# Nanobody edits against a carrier domain-containing protein: computed effects on the interface

Target, carrier domain-containing protein: MTERDTALPAIDPALRERMVEGICALLPHVLKREVTGATADTTLMEALGMSSTSGLELILELEERLDLEISVEELGRDDFGTVGTLADYVAGNLLPEA

Starting nanobody, numbered sequentially along its chain, as the target is: QVQLVESGGGSVQAGGSLRLSCAASGSTISTYRMAWFRQAPGKGREGVAVIFSSARYADAVKGRFTISQDNAKNTLYLQMNSLKPEDTAMYYCAAVDPFGVPPNSLAPEDFDYWGQGTQVTVSS

Structure prediction before any mutation:
């Protein structure tokens, strides 16, 4: 069985890791407090206590830093669940059409 | 972490074209904000183009130069058309963490990794 999958592009693990690191670096600014130990598995609302206001600020910072346009209306709760799921969403918006 | 090597420079008459290449090793260029800079004799290093997801250009080259990437070859390109004598310079490839600077920064102090440069000479 070959490792060739369907036409769906896979997120490069290095890009995902870079996005996780970048999101984690933004958390102290967005939450206005020190944040230590955040990982891809850290839940944004439950573990970090992120409000709808701080969540919007995080999205705006990501848009500015990465020159992206993120539709808050199309961003699902699953995409905004953990640092990792948000990183997956952001990295997917950076990939060129394959 | 990333090593950058430019090539494709040379001499060309005004109005001509060149394509510069920047081969990257040690890391994947898609994870960096990548840029081309140039330095004419006696002048400072100036930004030409920057790319991460989308491309931005200095006004002096807009419409004539195109920055692009081939991720399969881990290579950055600069297609230079309608060259002018004013484009004569040493051209450098550069990289930086995409979160570390504004997305359209063309300031050389904002970039961490540099190639050794390739010379472009445009004669009248």
């Amino acid at each position: 069985m070959t490792e060739r999958d369907t036409a769906l592009p896979a997120i490069d693990p290095a890009l995902r890791e870079r996005m996780v690191e970048g999101i984690c670096a933004l958390l102290p600014h967005v939450l206005k407090r020190e944040v230590t130990g955040a990982t891809a598995d850290t839940t944004l609302m439950e573990a970090l206590g992120m409000s709808s206001t701080s969540g919007l600020e995080l999205i705006l910072e990501l848009e500015e830093r990465l020159d992206l346009e993120i539709s808050v209306e199309e961003l699902g709760r699953d995409d905004f669940g953990t640092v990792g799921t948000l990183a997956d969403y952001v990295a997917g918006n950076l990939l060129p059409e394959a | 972490q990333v090593q950058l090597v430019e090539s494709g420079g040379g001499s060309v008459q005004a109005g001509g074209s060149l394509r510069l290449s920047c081969a990257a090793s040690g890391s994947t260029i898609s994870t960096y904000r990548m840029a081309w800079f140039r330095q004419a004799p006696g002048k400072g290093r100036e930004g030409v183009a920057v790319i991460f997801s989308s491309a931005r250009y200095a006004d002096a080259v807009k419409g004539r130069f195109t920055i692009s990437q081939d991720n399969a070859k881990n290579t950055l390109y600069l297609q230079m058309n309608s060259l002018k004598p004013e484009d004569t310079a040493m051209y450098y490839c550069a990289a930086v963490d995409p979160f570390g600077v504004p997305p359209n920064s063309l300031a050389p102090e904002d970039f961490d990794y540099w190639g050794q440069g390739t010379q472009v000479t445009v004669s009248s």

All structures and outcomes here are computed from modelled interfaces and their scores; none is an experimental measurement.

1. The first design carries S30R + S54Y + R56S + F99V. In CDR1, S30 only grazes target residues D12 and L15. In CDR2, S54 hydrogen-bonds to target D67 and R56 forms a salt bridge with the same residue. F99, in CDR3, packs against M19, G22, L62 and L66 of the target, while its backbone hydrogen-bonds to target R65. Predicted affinity is far lower than for the starting design, which remains the running best. The model settles on no reliable pose, so the new contacts cannot be read. One plausible factor is R56S, which removes the positive charge facing D67, but the four edits are not separated.

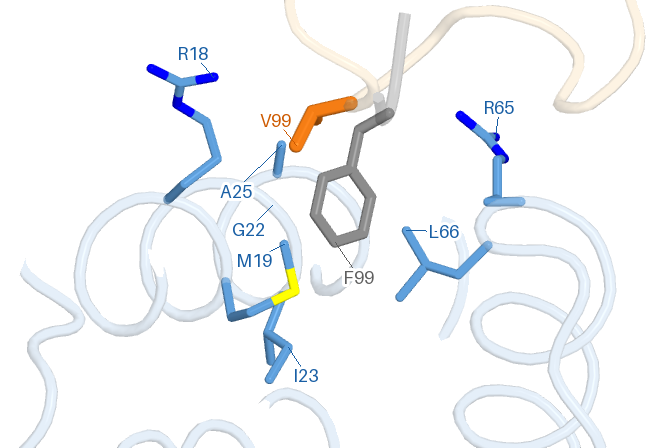
Close-up of F99V, with the old side chain in gray, the new one in orange and target residues R18, M19, G22, I23, A25, R65 and L66 in blue. Dashes in these pictures mark polar contacts in a single prediction; the discussion ignores those that don't recur across predictions.

2. This design combines T28K + T31E + Y32W + F52I. Three of the positions lie in CDR1: T28 brushes target D12, Y32 brushes target R18, and T31 packs on A14 and L15 while hydrogen-bonding to R18 through both its side chain and its backbone. The fourth, F52 in CDR2, packs on target L66 and L94. The modelled interface deteriorates severely, and the running best is unchanged. With no dependable pose, the fate of these contacts is unknown. Isoleucine lacks the aromatic ring of F52, which may weaken the packing on the two leucines, though any of the other edits could share the blame.

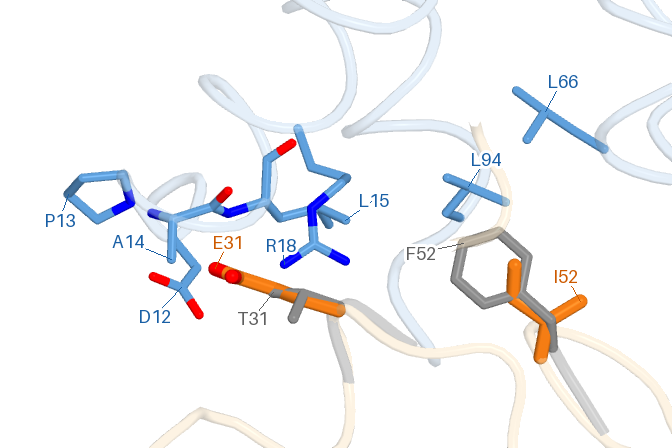
Close-up of T31E and F52I laid onto the earlier design's pose, with target residues D12, P13, A14, L15, R18, L66 and L94.

3. A single edit, S53V, defines this design. S53 sits in CDR2, next to F52, and packs on target L94. Predicted affinity is clearly lower, so the serine stays. The model offers no trustworthy placement for V53. Because the edit stands alone, the loss belongs to it; a likely reason is that valine gives up the polar hydroxyl group of serine.

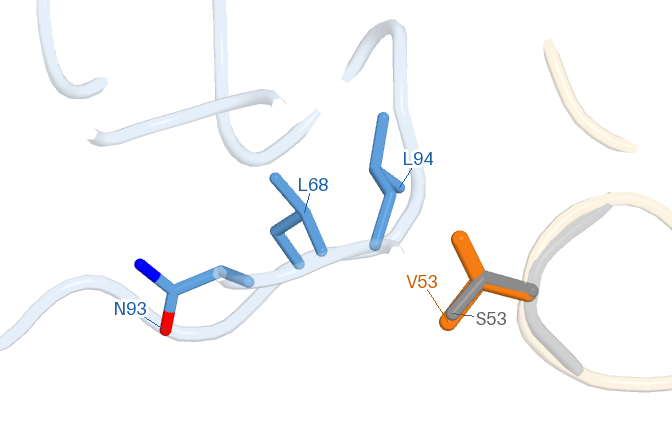
Close-up of S53V laid onto the earlier design's pose, with target residues L68, N93 and L94.

4. R33S + F52L + R56S come together here. R33, in CDR1, uses its side chain to hydrogen-bond to the backbone of target R65. F52 packs on target L66 and L94, and R56 holds its salt bridge with target D67. The outcome is a plainly worse modelled interface, and none of the three edits is kept. No firm pose emerges to show what replaces the old contacts. Two positive charges are lost at once, which probably costs the binder polar contacts, but the separate contribution of each edit remains open.

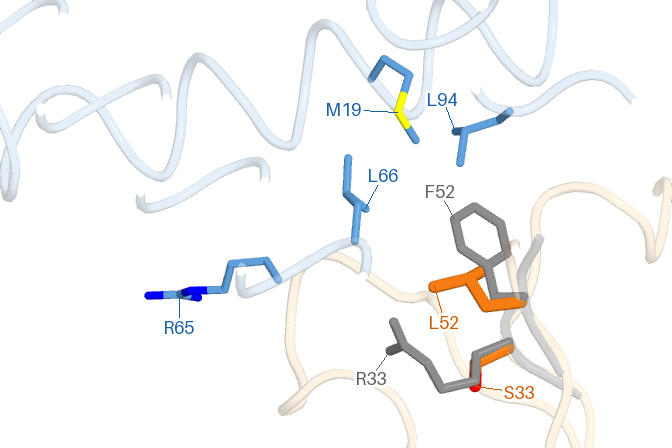
Close-up of F52L and R33S laid onto the earlier design's pose, with target residues M19, R65, L66 and L94.

5. Both edits of this design, D97Q + V101I, fall in CDR3. D97 lies near target R18 and V101 near target R65, each making only slight contact. Despite those modest contacts, predicted affinity drops sharply, and the running best stands. The new side chains have no reliable modelled position. Glutamine is neutral, so D97Q removes a negative charge close to the positive R18; that may matter, although V101I cannot be excluded.

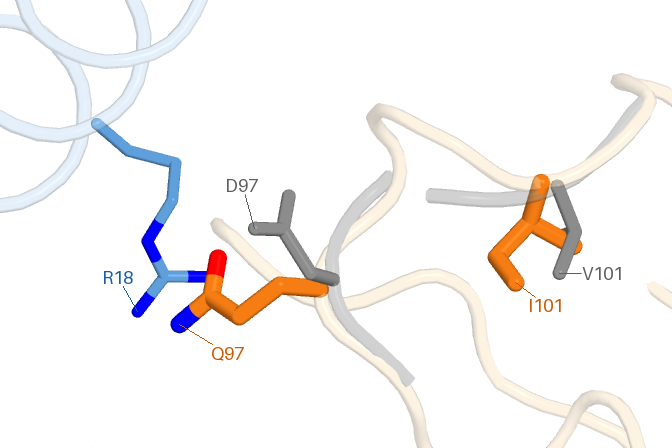
Close-up of D97Q and V101I laid onto the earlier design's pose, with target residue R18.

6. Here the edits are T28V + R33K + D97Y. T28 touches target D12 lightly, R33 hydrogen-bonds to the backbone of target R65 through its side chain, and D97 makes slight contact with target R18. The modelled interface becomes much worse, so all three original residues are retained. Again the pose is too uncertain for new contacts to be assigned. R33K preserves positive charge, whereas D97Y removes a negative one near R18, making the latter a possible contributor to a loss that the combination leaves unresolved.

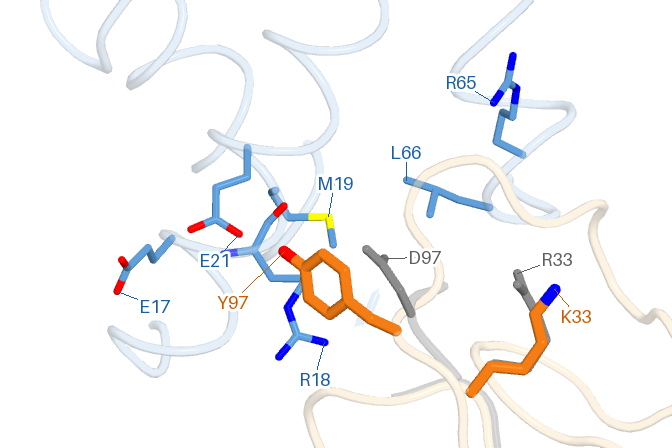
Close-up of D97Y and R33K laid onto the earlier design's pose, with target residues E17, R18, M19, E21, R65 and L66.

7. Y32W is the only edit in this design. Y32 belongs to CDR1 and just reaches target R18. Predicted affinity is higher, and W32 enters the running best. The tryptophan, like the tyrosine before it, makes only slight contact with R18, so the listed contacts do not explain the improvement; its larger aromatic surface may help. The same edit was present in design 2, whose poor result is therefore more likely to come from its other edits.

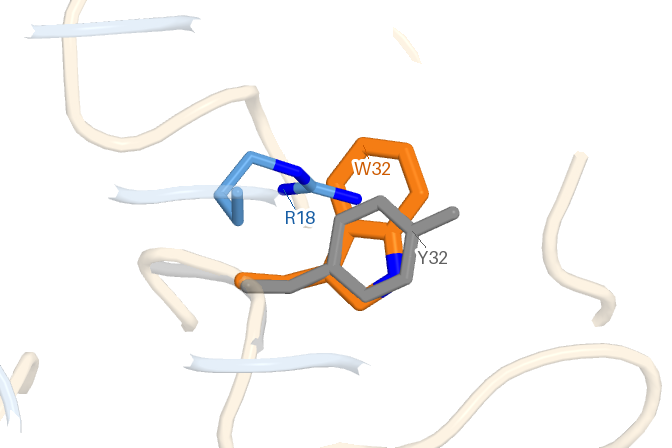
Close-up of Y32W, with target residue R18.

8. Next comes R56H alone, in CDR2. The arginine forms a salt bridge with target D67. Relative to the running best with W32, predicted affinity is far lower, and R56 is kept. The histidine has no confidently modelled contacts. Histidine is smaller than arginine and usually carries little positive charge at neutral pH, so a weaker attraction to D67 is a reasonable explanation in this background.

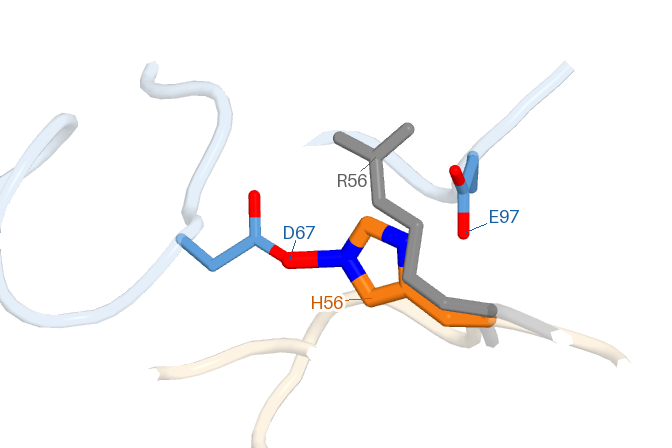
Close-up of R56H, with target residues D67 and E97.

9. Two neighbours in CDR2 change in F52I + S53L. F52 packs on target L66 and L94. In the running best, S53 also packs on L94, and its side chain hydrogen-bonds to the backbone of that residue. The modelled interface deteriorates greatly, leaving the running best as it was. No stable picture of the new contacts is available. Leucine cannot make the side-chain hydrogen bond that serine makes, which probably contributes, but this design does not separate that effect from the loss of the aromatic ring at position 52.

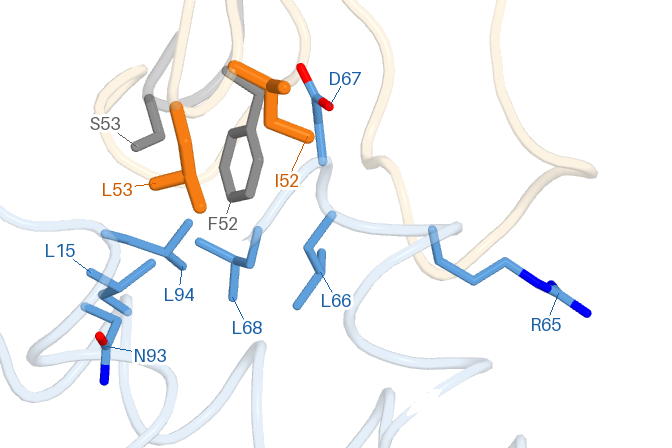
Close-up of F52I and S53L laid onto the earlier design's pose, with target residues L15, R65, L66, D67, L68, N93 and L94.

10. S53L now appears by itself. The serine has the same role as before, packing on target L94 and hydrogen-bonding to its backbone. Predicted affinity again falls by a large margin, and S53 remains in place. The model gives no dependable contacts for L53. Here the loss can be assigned to the single edit: leucine is larger and nonpolar, so it probably sacrifices the hydrogen bond without fitting the site well.

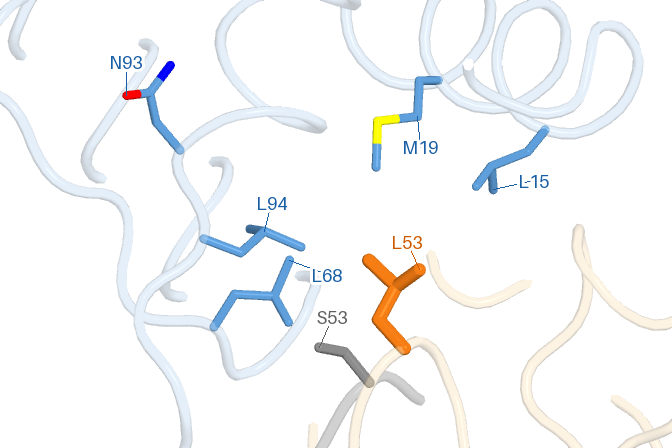
Close-up of S53L, with target residues L15, M19, L68, N93 and L94.

11. F52W + R56K alter two CDR2 side chains while keeping one aromatic and the other positive. F52 packs on target L66 and L94; R56 forms the salt bridge with target D67. Even so, the modelled interface is much worse, and neither edit is carried forward. The new contacts cannot be determined from an unreliable pose. Tryptophan is bulkier than phenylalanine and may be too large here, but R56K could equally be responsible.

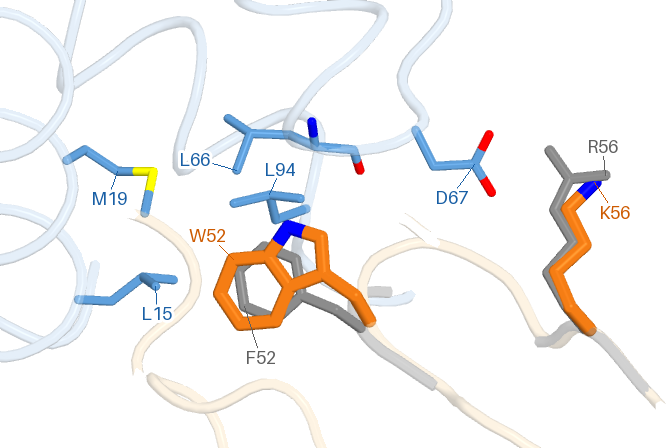
Close-up of F52W and R56K laid onto the earlier design's pose, with target residues L15, M19, L66, D67 and L94.

12. This design pairs S30R in CDR1 with P103Q in CDR3, written S30R + P103Q. S30 grazes target D12 and L15, while P103 packs on target E64, R65 and D67. Predicted affinity is essentially unchanged, and the running best is retained. R30 lightly touches L15 and L95, and Q103 keeps only a slight contact with E64. Elsewhere, W32 packs on R18, and the S53 side chain hydrogen-bonds to the backbones of L66 and D67. These gains may offset the packing lost at position 103.

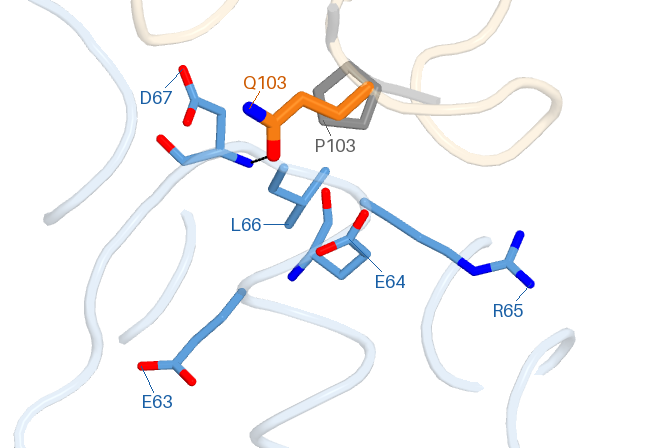
Close-up of P103Q, with target residues E63, E64, R65, L66 and D67.

13. Four edits, S53N + S54R + V101T + P103A, span CDR2 and CDR3. S53 packs on target L94 and hydrogen-bonds to its backbone; S54 hydrogen-bonds to target D67. V101 touches target R65 slightly, and P103 packs on E64, R65 and D67. The modelled interface improves, and all four edits join the running best. N53 still packs on L94, while its side chain now hydrogen-bonds to the backbones of L66 and D67. R54 packs on D67, T101 still grazes R65, and A103 packs on D67 and forms a backbone-to-backbone hydrogen bond with E64. Away from the edits, W32 packs on R18 and binder D97 forms a salt bridge with it. The polar side chain of asparagine probably suits the exposed backbone groups, but the improvement belongs to the set.

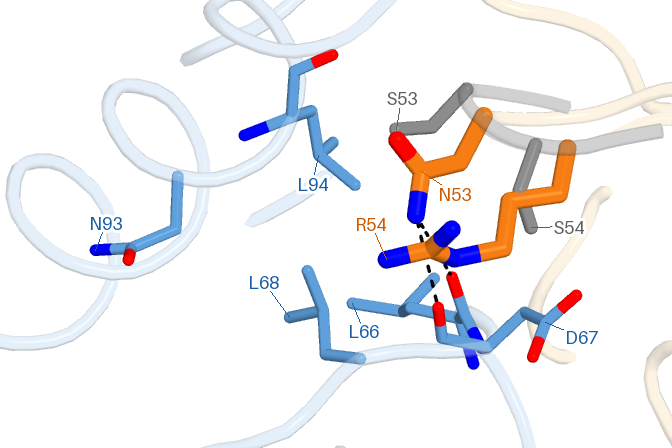
Close-up of S53N and S54R, with target residues L66, D67, L68, N93 and L94.

14. R33W is tested alone. R33, in CDR1, hydrogen-bonds through its side chain to the backbone of target R65. Predicted affinity is far lower than that of the running best, so the arginine is preserved. W33 has no reliably modelled contacts. The edit replaces a long, charged side chain with a bulky, mostly nonpolar one, which likely disrupts the polar contact with R65.

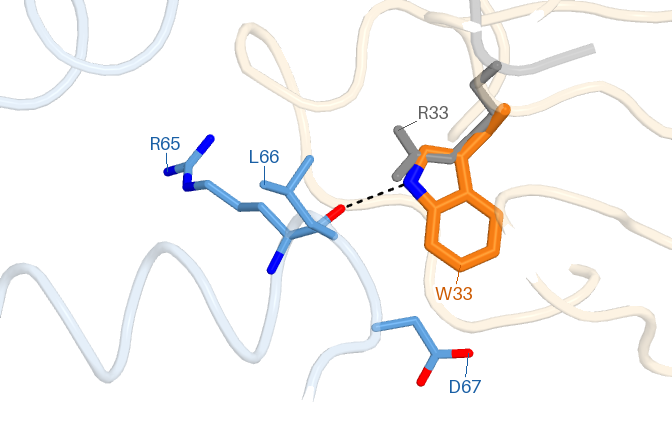
Close-up of R33W, with target residues R65, L66 and D67.

15. T31P + F52M + F99A + T101S reach across all three CDRs. T31 packs on target A14, L15 and R18, with hydrogen bonds to R18 from its side chain and backbone. F52 packs on L66 and L94. F99 packs on M19, G22, L26, L62 and L66, and its backbone hydrogen-bonds to R65, which T101 lightly touches. The result is a much poorer modelled interface, and no edit is kept. What the new residues touch remains unclear. Alanine is far smaller than phenylalanine, so F99A probably loses much of the nonpolar packing, though the design cannot isolate its share.

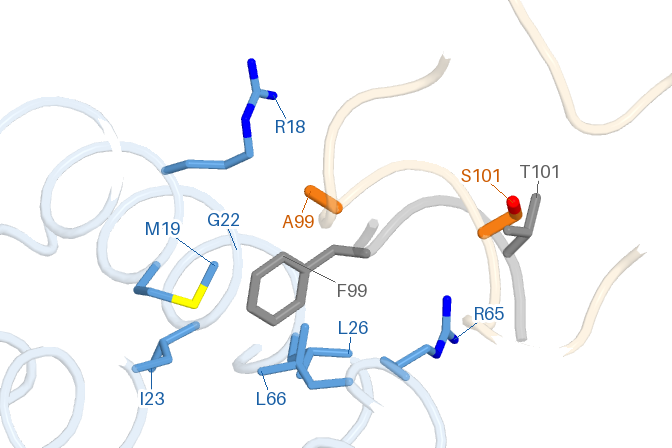
Close-up of F99A and T101S laid onto the earlier design's pose, with target residues R18, M19, G22, I23, L26, R65 and L66.

16. R56H + A107R joins a CDR2 edit to one in CDR3. R56 forms a salt bridge with target D67, whereas A107 has no steady target contact. Predicted affinity is higher, and both edits are carried forward. H56 hydrogen-bonds to D67, while R107 still lacks a steady contact. Design 8 fared badly with R56H alone in an earlier background; here R54 also packs on D67 and may compensate for the charge lost at position 56. Whether that background, A107R or both make the difference is unresolved.

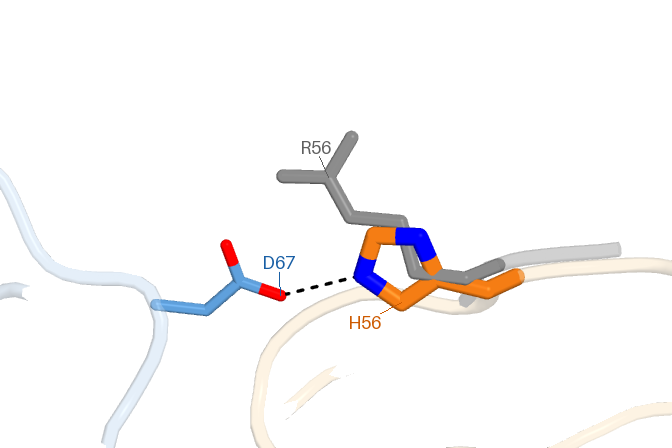
Close-up of R56H, with target residue D67.

17. The edits are S30E + N53L + F99V + A103F. S30 makes slight contact with target D12 and L15. N53 packs on L94 and hydrogen-bonds through its side chain to the backbones of L66 and D67. F99 packs on M19, G22, L26, L62 and L66, with a backbone hydrogen bond to R65, and A103 packs on D67. The modelled interface deteriorates heavily, so the running best does not change. No new contact can be stated with confidence. Replacing polar N53 with nonpolar leucine probably removes useful hydrogen bonds, but the other three edits may also contribute.

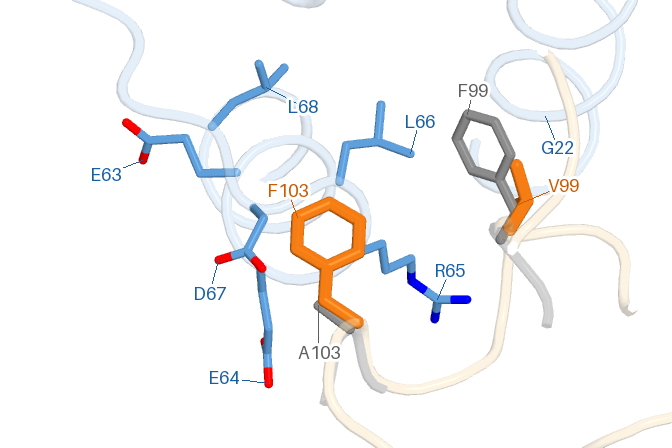
Close-up of F99V and A103F laid onto the earlier design's pose, with target residues G22, E63, E64, R65, L66, D67 and L68.

18. T28F + F52L + D97E + A103K again change all three CDRs. T28 grazes target D12 and A14; F52 packs on L15, L66 and L94; D97 lies lightly against R18; and A103 packs on D67. Predicted affinity is much lower, and the four original residues remain. The pose is too uncertain to reveal their replacements' contacts. D97E keeps the negative charge and A103K adds a positive one near D67, so charge offers no simple explanation. The smaller, non-aromatic leucine at position 52 may weaken packing, but the cause remains mixed.

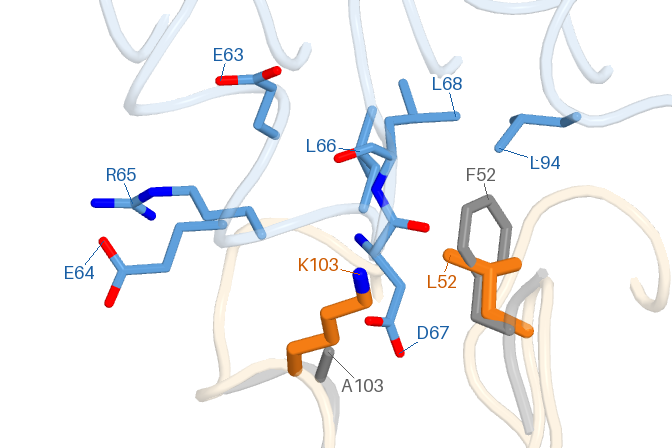
Close-up of F52L and A103K laid onto the earlier design's pose, with target residues E63, E64, R65, L66, D67, L68 and L94.

19. G100K + N104G + D112E all lie in CDR3. None of the three original residues makes a steady target contact. The modelled interface improves, and the three edits are kept. K100 lightly touches target R65, while G104 and E112 still make no steady contact. Nearby, binder D97 packs on R18, F99 adds packing on R18, and P98 packs on L66 instead of R18. Lysine and R65 are both positive, so charge attraction between them cannot explain the gain; the edits may act indirectly through the neighbouring loop residues.

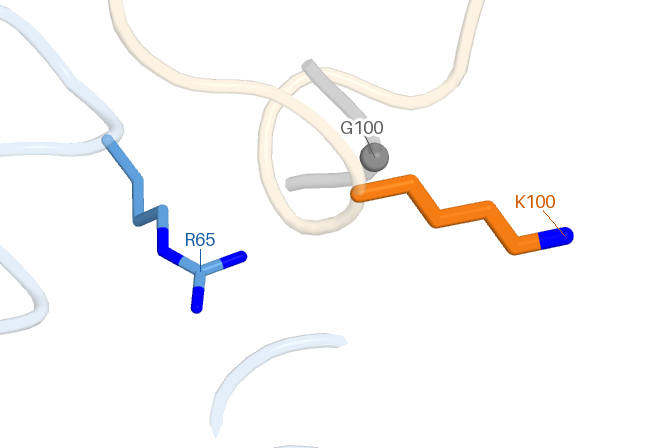
Close-up of G100K, with target residue R65.

Design 19 is the best overall, with far higher predicted affinity than the starting nanobody. It combines Y32W + S53N + S54R + R56H + G100K + V101T + P103A + N104G + A107R + D112E.

Best design: QVQLVESGGGSVQAGGSLRLSCAASGSTISTWRMAWFRQAPGKGREGVAVIFNRAHYADAVKGRFTISQDNAKNTLYLQMNSLKPEDTAMYYCAAVDPFKTPAGSLRPEDFEYWGQGTQVTVSS

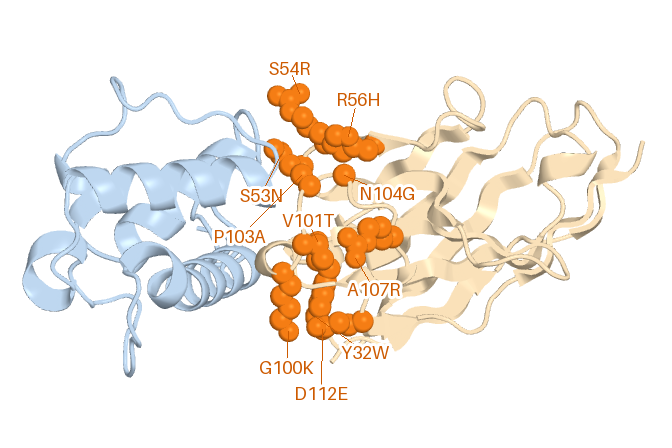
The whole final complex, with the target in pale blue, the binder in pale orange and the side chains that differ from the start as orange spheres.

**What this target wants from a binder**

The predictions favor a nonpolar core flanked by well-placed polar contacts. In the binder, F99 carries the broadest packing, against target R18, M19, G22, L26, L62 and L66, while F52 packs on L66 and L94. Large aromatic side chains appear to suit both positions. Valine and alanine at 99, and isoleucine, leucine, methionine and tryptophan at 52, occur only in poorer designs, but always with other edits, so their individual costs are unknown.

Position 53 gives a clearer lesson. It favors a small or medium polar side chain: serine serves, and asparagine belongs to an improved set. Valine and leucine each lower predicted affinity when tested alone, so nonpolar replacements are best avoided. At position 33, arginine is favored for its side-chain hydrogen bond to the backbone of R65. Tryptophan alone is strongly unfavorable; serine and lysine also occur in poorer designs, though only in combinations.

Around target D67, the predictions favor positive or hydrogen-bonding side chains, represented by R54 and H56 in the best design. Histidine at 56 depends on its surroundings, failing alone in one background and succeeding with A107R in another. It should not be treated as a general substitute for arginine. Near target R18, a negative D97 is a sensible choice, supported by the modelled salt bridge, and tryptophan at 32 is favored by a direct single-edit comparison. T31 also merits keeping for its contacts with A14, L15 and R18, although its replacements were never tested alone.

At position 103, a compact alanine fits the best design, while phenylalanine and lysine appear only in much poorer combinations. Finally, the CDR3 edits at 100, 104, 107 and 112 accompany improvements with little or no direct target contact. They are worth keeping together in this background, but the predictions do not show which of them matters.